Designing a nanobody against a large polyvalent protein associated domain-containing protein

The target is a large polyvalent protein associated domain-containing protein, possibly just one domain of it.

Target sequence: MFKIKEITLTRLEGRVGSDCFEPVTVTTFDEAKHILRNWGLTAPEFGYDKVRVEITFEDGFVYMDRYDLKRNDDGDLRKHIWEVCLINSGQLKPEYLTDEEYEDYLKNIRCKDWRRFLDRYEI

Starting nanobody, numbered sequentially rather than by an antibody scheme: QVQLQESGGGLVQAGGSLRLSCAASGSITSDYTWGWYRQAPGKQREFVAISHGDFAAYAGSVKGRFTISRDNAKNTVYLQMNSLEPEDTAVYYCNVVDLNKAYWGQGTQVTVSA

Backbone model:
Amino acid sequence: MFKIKEITLTRLEGRVGSDCFEPVTVTTFDEAKHILRNWGLTAPEFGYDKVRVEITFEDGFVYMDRYDLKRNDDGDLRKHIWEVCLINSGQLKPEYLTDEEYEDYLKNIRCKDWRRFLDRYEI
Amino acid sequence: QVQLQESGGGLVQAGGSLRLSCAASGSITSDYTWGWYRQAPGKQREFVAISHGDFAAYAGSVKGRFTISRDNAKNTVYLQMNSLEPEDTAVYYCNVVDLNKAYWGQGTQVTVSA
Repeated sequence: MFKIKEITLTRLEGRVGSDCFEPVTVTTFDEAKHILRNWGLTAPEFGYDKVRVEITFEDGFVYMDRYDLKRNDDGDLRKHIWEVCLINSGQLKPEYLTDEEYEDYLKNIRCKDWRRFLDRYEI
Repeated sequence: QVQLQESGGGLVQAGGSLRLSCAASGSITSDYTWGWYRQAPGKQREFVAISHGDFAAYAGSVKGRFTISRDNAKNTVYLQMNSLEPEDTAVYYCNVVDLNKAYWGQGTQVTVSA
């Protein structure tokens, strides 16, 4: 099971995909939590609530995600990633989807090997 | 109910150093997080540094040059800024995040001349 080498958090300015802010690099989810909570509570001052997340593992694999500061006010990046993996592996249906909508979602996702991700990488 | 006061700003030549201070008054729990932000003219306010317990993190542009530190007995956070460059010119703000609330200081001006 590969361990986390680093977590890079980039606050996105305005439109999705902009890299207007300098990234911050930490090595643990607890460190990331402090940053994400600080950014979430200061988000009204900046008007930007999206964070690009890049997790580099010891084998060089990079997990990429987006973290919404307004929708995730606890800074718990680990929980967010686990939920994404469980949803995408068919193990957790989101409450806002019907069974039919969830089955359609699973048919249309690009990557199908989300269970292997949780077995291979220490999250 | 928490008031923050920055000090230590000023004019310095490129390559020089400054130490900013931010003192808190009022009620803060022991599990709070200190931050430094800065805003240059015509730019967005941006993250500089954060401190929580023994943890510290920095924006990439200041890492290795700036050091955040705390004196819990004085309820004060510091930002030691070394190897200053003209692009470090900005108003520097401290903040404290306590529980679910953020508090801000009024800012202190740092000007780095070429």

All structures and binding effects here were predicted by computer, and none is an experimental finding.

The first design made two replacements in the nanobody, Y to E at position 58 in CDR2 and V to G at position 97 in CDR3. Together they were predicted to weaken binding relative to the baseline, meaning the best design so far, here the starting sequence. Y58 had only grazed target P23 and V24, while V97 had rested against target N38 and L41. The variant could not be placed reliably on the target. Glycine may have left a gap at that helix, but either replacement could have been responsible.

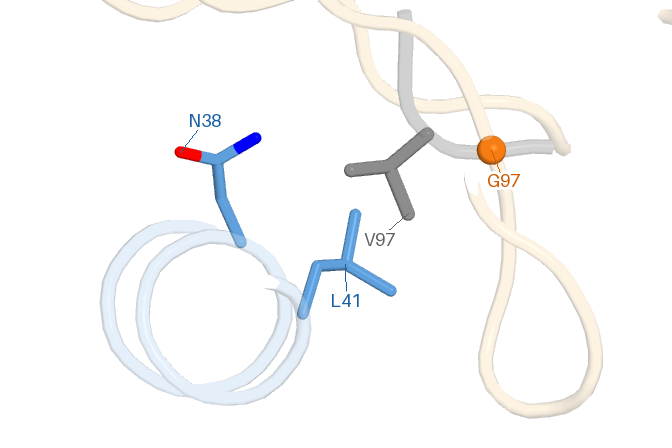
V to G at position 97 beside target N38 and L41, with the old side chain gray, the new one orange and target residues blue. Only one of the repeated predictions is pictured each time, with dashes for its possible hydrogen bonds; the description keeps to bonds found in a majority of the models.

With A to W at position 57 in CDR2, the variant was predicted to bind more weakly than the baseline. A57 had made slight contact with target V24, V26 and I35. No dependable binding arrangement emerged, so I can only infer that tryptophan was too bulky for this hydrophobic spot.

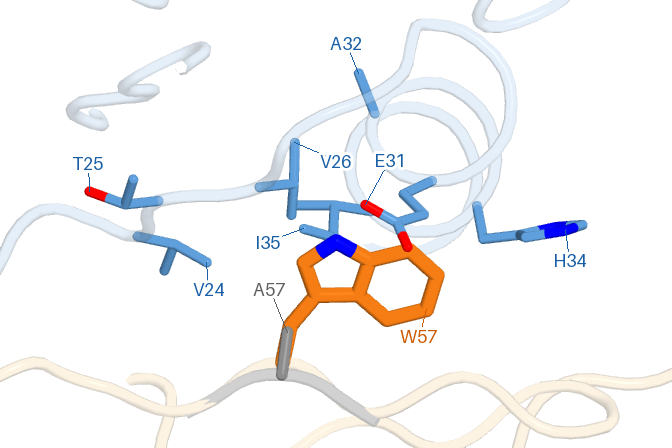
A to W at position 57, laid onto the earlier design's pose, near target V24, V26, H34 and I35.

Engineered into the baseline, T to D at position 33 in CDR1 greatly tightened predicted binding. T33 had just brushed target N38, whereas D33 lay against target H34 and hydrogen bonded to it. Binder I50 also reached H34, and the backbone of binder S61 bonded to target E22, although binder N100 lost its hydrogen bond to target R37. A carboxylate is a good hydrogen bond acceptor and probably suited a helix face carrying histidine and arginine. This became the baseline.

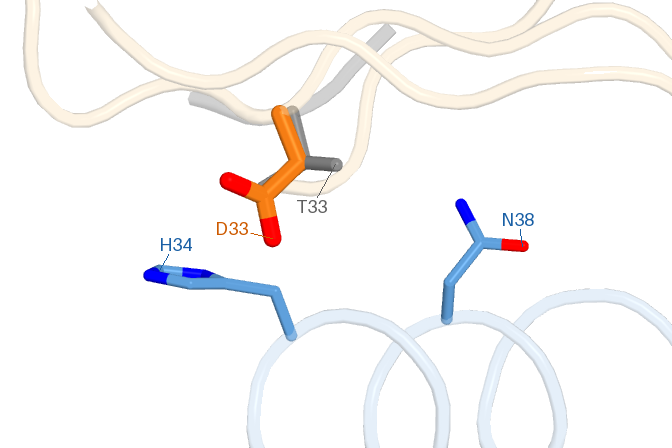
T to D at position 33, with target H34 and N38.

With I to H at position 50 and A to I at position 57, both in CDR2, predicted recognition of the target was far poorer than in the baseline. I50 had sat against target H34, I35 and N38, with A57 lightly touching the neighboring hydrophobic patch. The variant had no trustworthy placement. A polar ring at 50 or crowding at 57 could each have hurt, and this design could not separate them.

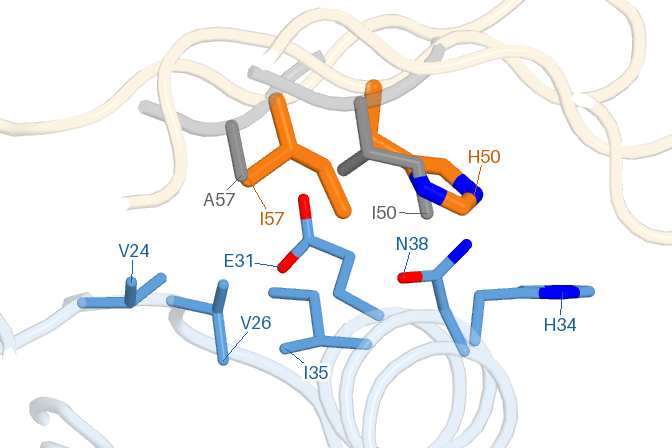
I to H at position 50 and A to I at position 57, with target V24, V26, E31, H34, I35 and N38.

Predicted affinity after N to L at position 95 in CDR3 stood below the baseline's. Both side chains only skimmed target N38 and T42. Elsewhere, binder Q44 left target F21, and the backbones of binder S61 and L99 lost hydrogen bonds to target E22 and R37, respectively. Leucine may have been a poor match for its polar neighbors, though the local contacts did not explain the drop.

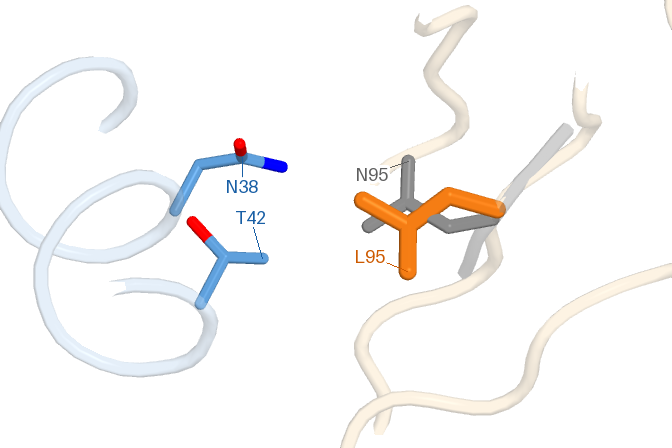
N to L at position 95, with target N38 and T42.

Replacing F with L at position 55 in CDR2 made the nanobody a weaker predicted binder than the baseline. F55 had covered target V26, E31 and H34. Leucine kept E31 and H34 but lost V26, and the bond from binder S61 to target E22 went too. The smaller side chain probably covered less nonpolar surface, with nothing to compensate.

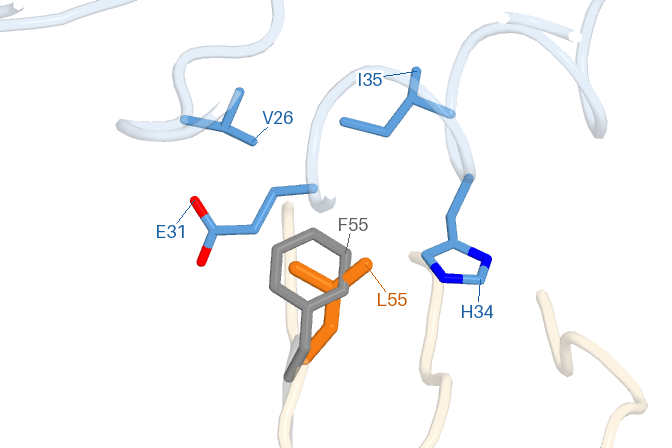
F to L at position 55, with target V26, E31, H34 and I35.

The variant with I to L at position 50 was predicted to bind more tightly than the baseline. Both residues nestled against target H34, I35 and N38, so the contacts alone did not explain the gain. Leucine branches farther from the backbone and may have fitted the helix more comfortably. The baseline now carried D33 and L50.

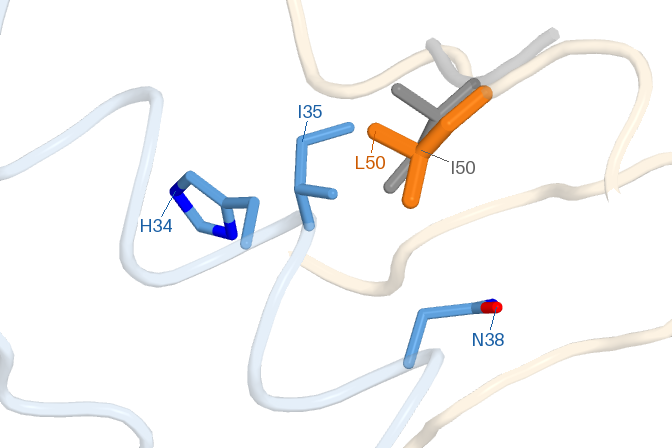
I to L at position 50, with target H34, I35 and N38.

Introduced into that baseline, L to H at position 50 sharply loosened predicted binding. Histidine still met target H34 and I35 but lost N38, and the hydrogen bonds from binder Y37 to target T42 and from binder S61 to target E22 disappeared. A rigid, polar ring was probably a poor substitute for an aliphatic chain here. Histidine alone could therefore have accounted for the earlier result with positions 50 and 57.

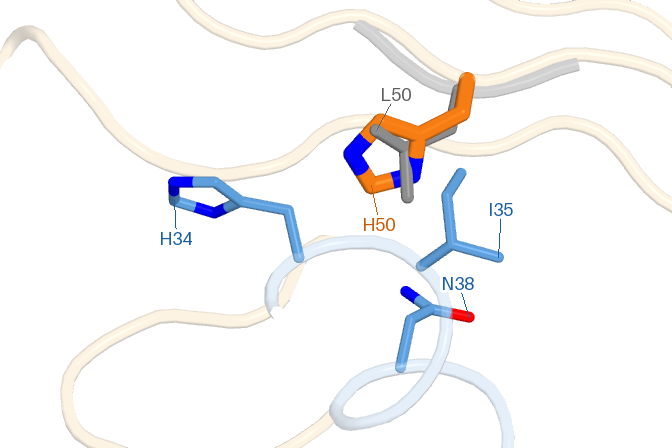
L to H at position 50, with target H34, I35 and N38.

With A to T at position 59 in CDR2 and A to L at position 102 in CDR3, predicted recognition improved over the baseline. A59 had been in loose contact with target E22, P23 and V24, and threonine added a hydrogen bond to the E22 backbone. A102 had scarcely reached target L41, while leucine settled against L41 and T42. Binder Y37 and S61 lost their bonds to target T42 and E22, respectively. Either the new hydrogen bond or the extra nonpolar contact could have helped, and both replacements joined the baseline.

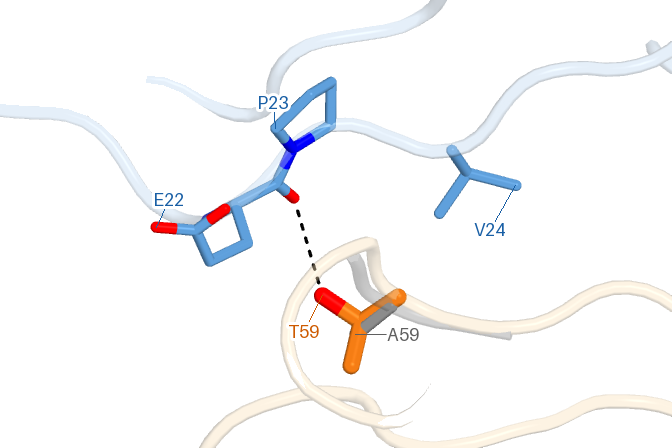
A to T at position 59, with target E22, P23 and V24.

Computed affinity after T to H at position 59 fell far below the baseline's. Histidine kept the hydrogen bond to the target E22 backbone and also leaned on that residue. Binder Y37 and H52 gained hydrogen bonds to target T42 and H34, and binder A57 met target I35. These contacts did not explain the loss, though the larger ring may have fitted awkwardly beside the target loop.

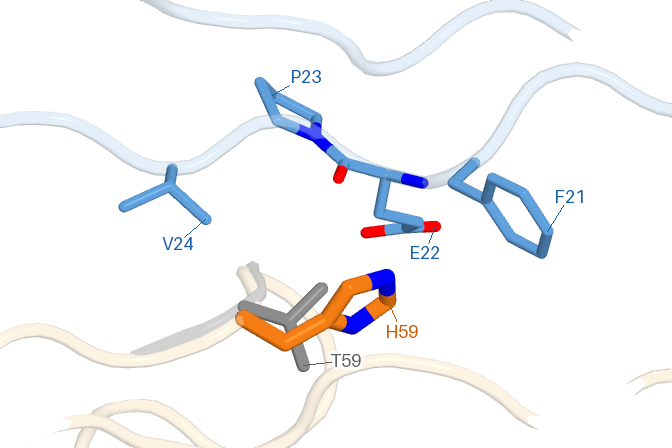
T to H at position 59, with target F21, E22, P23 and V24.

Combining F to R at position 55 with Y to F at position 58 left the nanobody about as potent a binder as the baseline, by prediction. In this baseline F55 lay on target V26, E31 and I35, and arginine traded those contacts for a salt bridge with target D30. Position 58 remained marginal to target P23 and V24, while binder T59 touched target E22 without its hydrogen bond. The salt bridge may have offset the lost packing, but neither replacement was tested alone, and neither was kept.

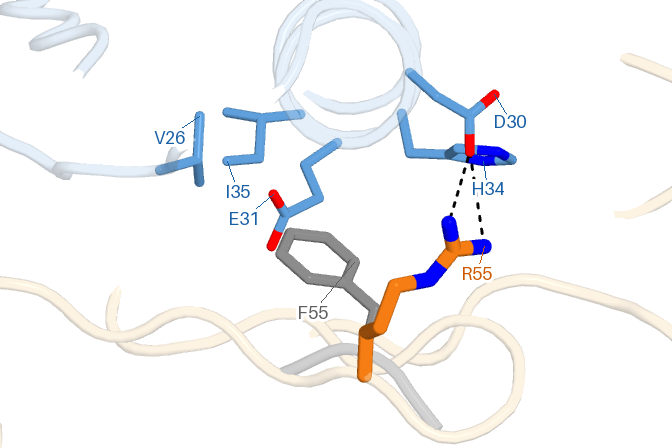
F to R at position 55, with target V26, D30, E31, H34 and I35.

Against the baseline, the variant with D to E at position 33 was expected to bind more weakly. By now D33 had a salt bridge to target R37 as well as its close contact and hydrogen bond with target H34. Glutamate kept only the hydrogen bond. Binder N95 and V97 also lost their hold on target N38, although binder A57 met target I35. Since the charge was unchanged, the extra methylene probably misplaced the carboxylate.

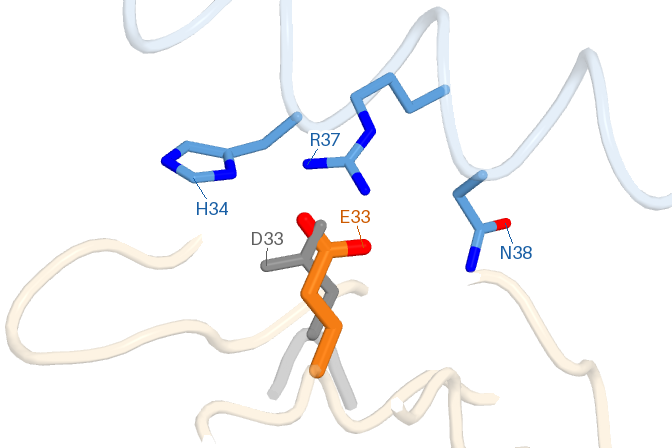
D to E at position 33, with target H34, R37 and N38.

Built into the baseline, N to D at position 100 in CDR3 roughly preserved predicted binding. Both residues stayed at the fringe of target R37 and L41, and the backbone of binder L99 regained its bond to R37. The added charge formed no salt bridge, which suggested that merely being near the arginine was not enough. N100 stayed.

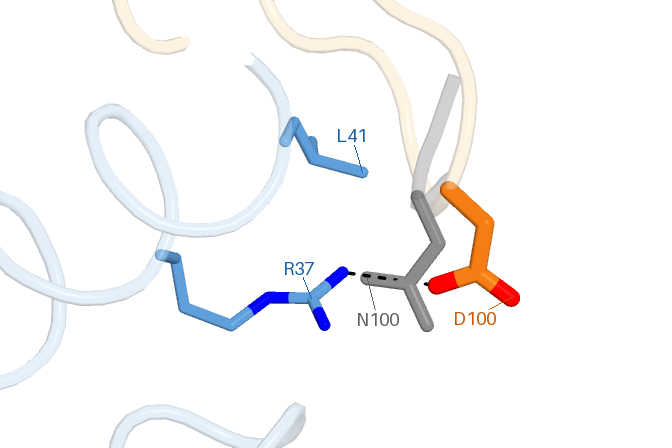
N to D at position 100, with target R37 and L41.

With F to Y at position 55, modelled recognition was poorer than in the baseline. Tyrosine kept target V26 and E31 but lost I35, and new contacts from binder Y37 to target N38 and binder H52 to target H34 did not make up for it. The hydroxyl may have shifted the ring off part of the hydrophobic patch without finding a partner of its own.

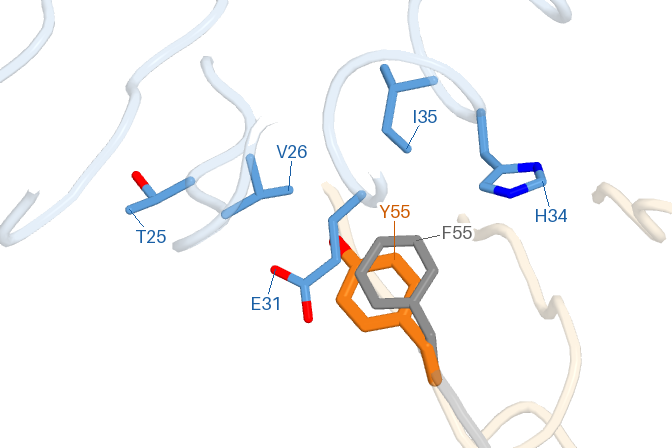
F to Y at position 55, with target T25, V26, E31, H34 and I35.

Predicted affinity after T back to A at position 59 was about level with the baseline's. The hydrogen bond to the target E22 backbone gave way to light contact with E22, P23 and V24, while the backbone of binder S61 bonded to E22 again. Threonine thus seemed dispensable, pointing to L102 as the main source of the earlier paired gain. The baseline kept T59.

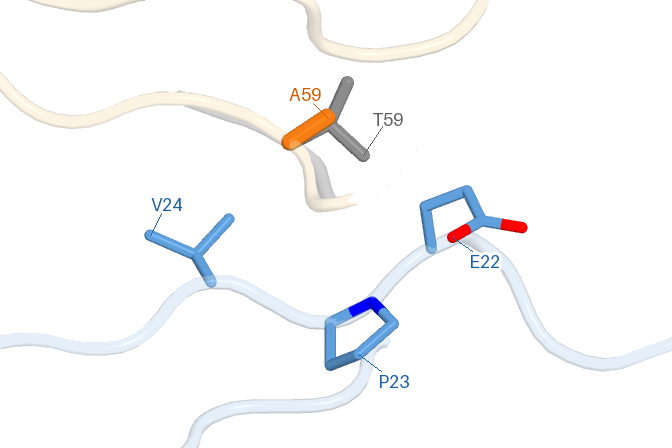
T to A at position 59, with target E22, P23 and V24.

Replacing L with V at position 50 weakened predicted binding relative to the baseline. Valine retained target I35 but no longer reached H34 or N38. Binder F55 lost target I35 and binder V97 lost target N38, though binder A57 gained I35. Valine was presumably too short to fill the site.

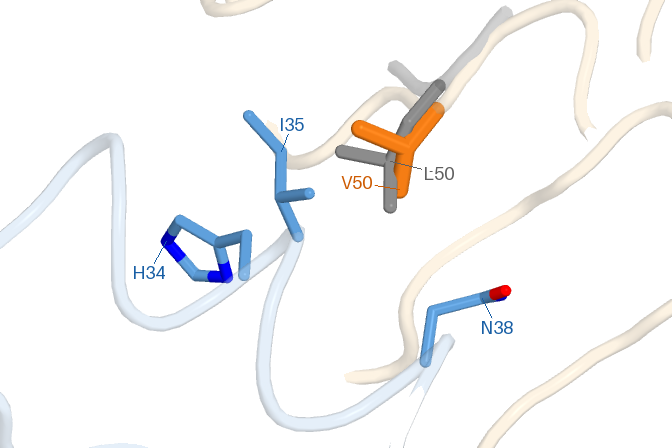
L to V at position 50, with target H34, I35 and N38.

The best design overall carried D33, L50, T59 and L102. It had a confidently modelled interface and was predicted to bind far better than the start.

Final sequence: QVQLQESGGGLVQAGGSLRLSCAASGSITSDYDWGWYRQAPGKQREFVALSHGDFAAYTGSVKGRFTISRDNAKNTVYLQMNSLEPEDTAVYYCNVVDLNKLYWGQGTQVTVSA

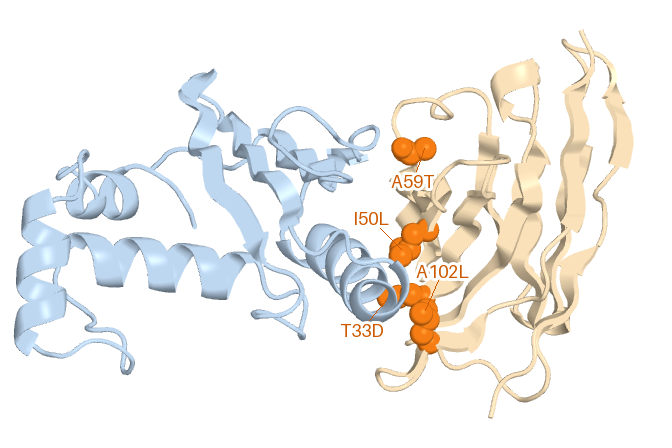
The final complex, with the target pale blue, the binder pale orange and side chains that differ from the start as orange spheres.

The predictions favored a binder that fitted closely along the target helix from E31 to T42. They preferred a short acidic side chain at binder position 33 facing target H34 and R37, leucine at 50 against target H34, I35 and N38, and probably leucine at 102 over target L41 and T42. Phenylalanine suited position 55, with arginine a possible alternative seen only alongside F58. Position 59 accepted alanine or threonine, and 100 accepted asparagine or aspartate.

Binder framework residues carried much of the remaining modelled interface, though none was varied: Y37, R45 and W104 around target F46, F47 on target V24, I35 and W39, and G60 bonding backbone to backbone with target P23. The predictions argued against histidine at binder positions 50 and 59, valine at 50, glutamate at 33, leucine or tyrosine at 55, tryptophan at 57, leucine at 95, and E58 combined with G97. Overall, they favored side chains of matching length and shape over simply adding bulk or contacts.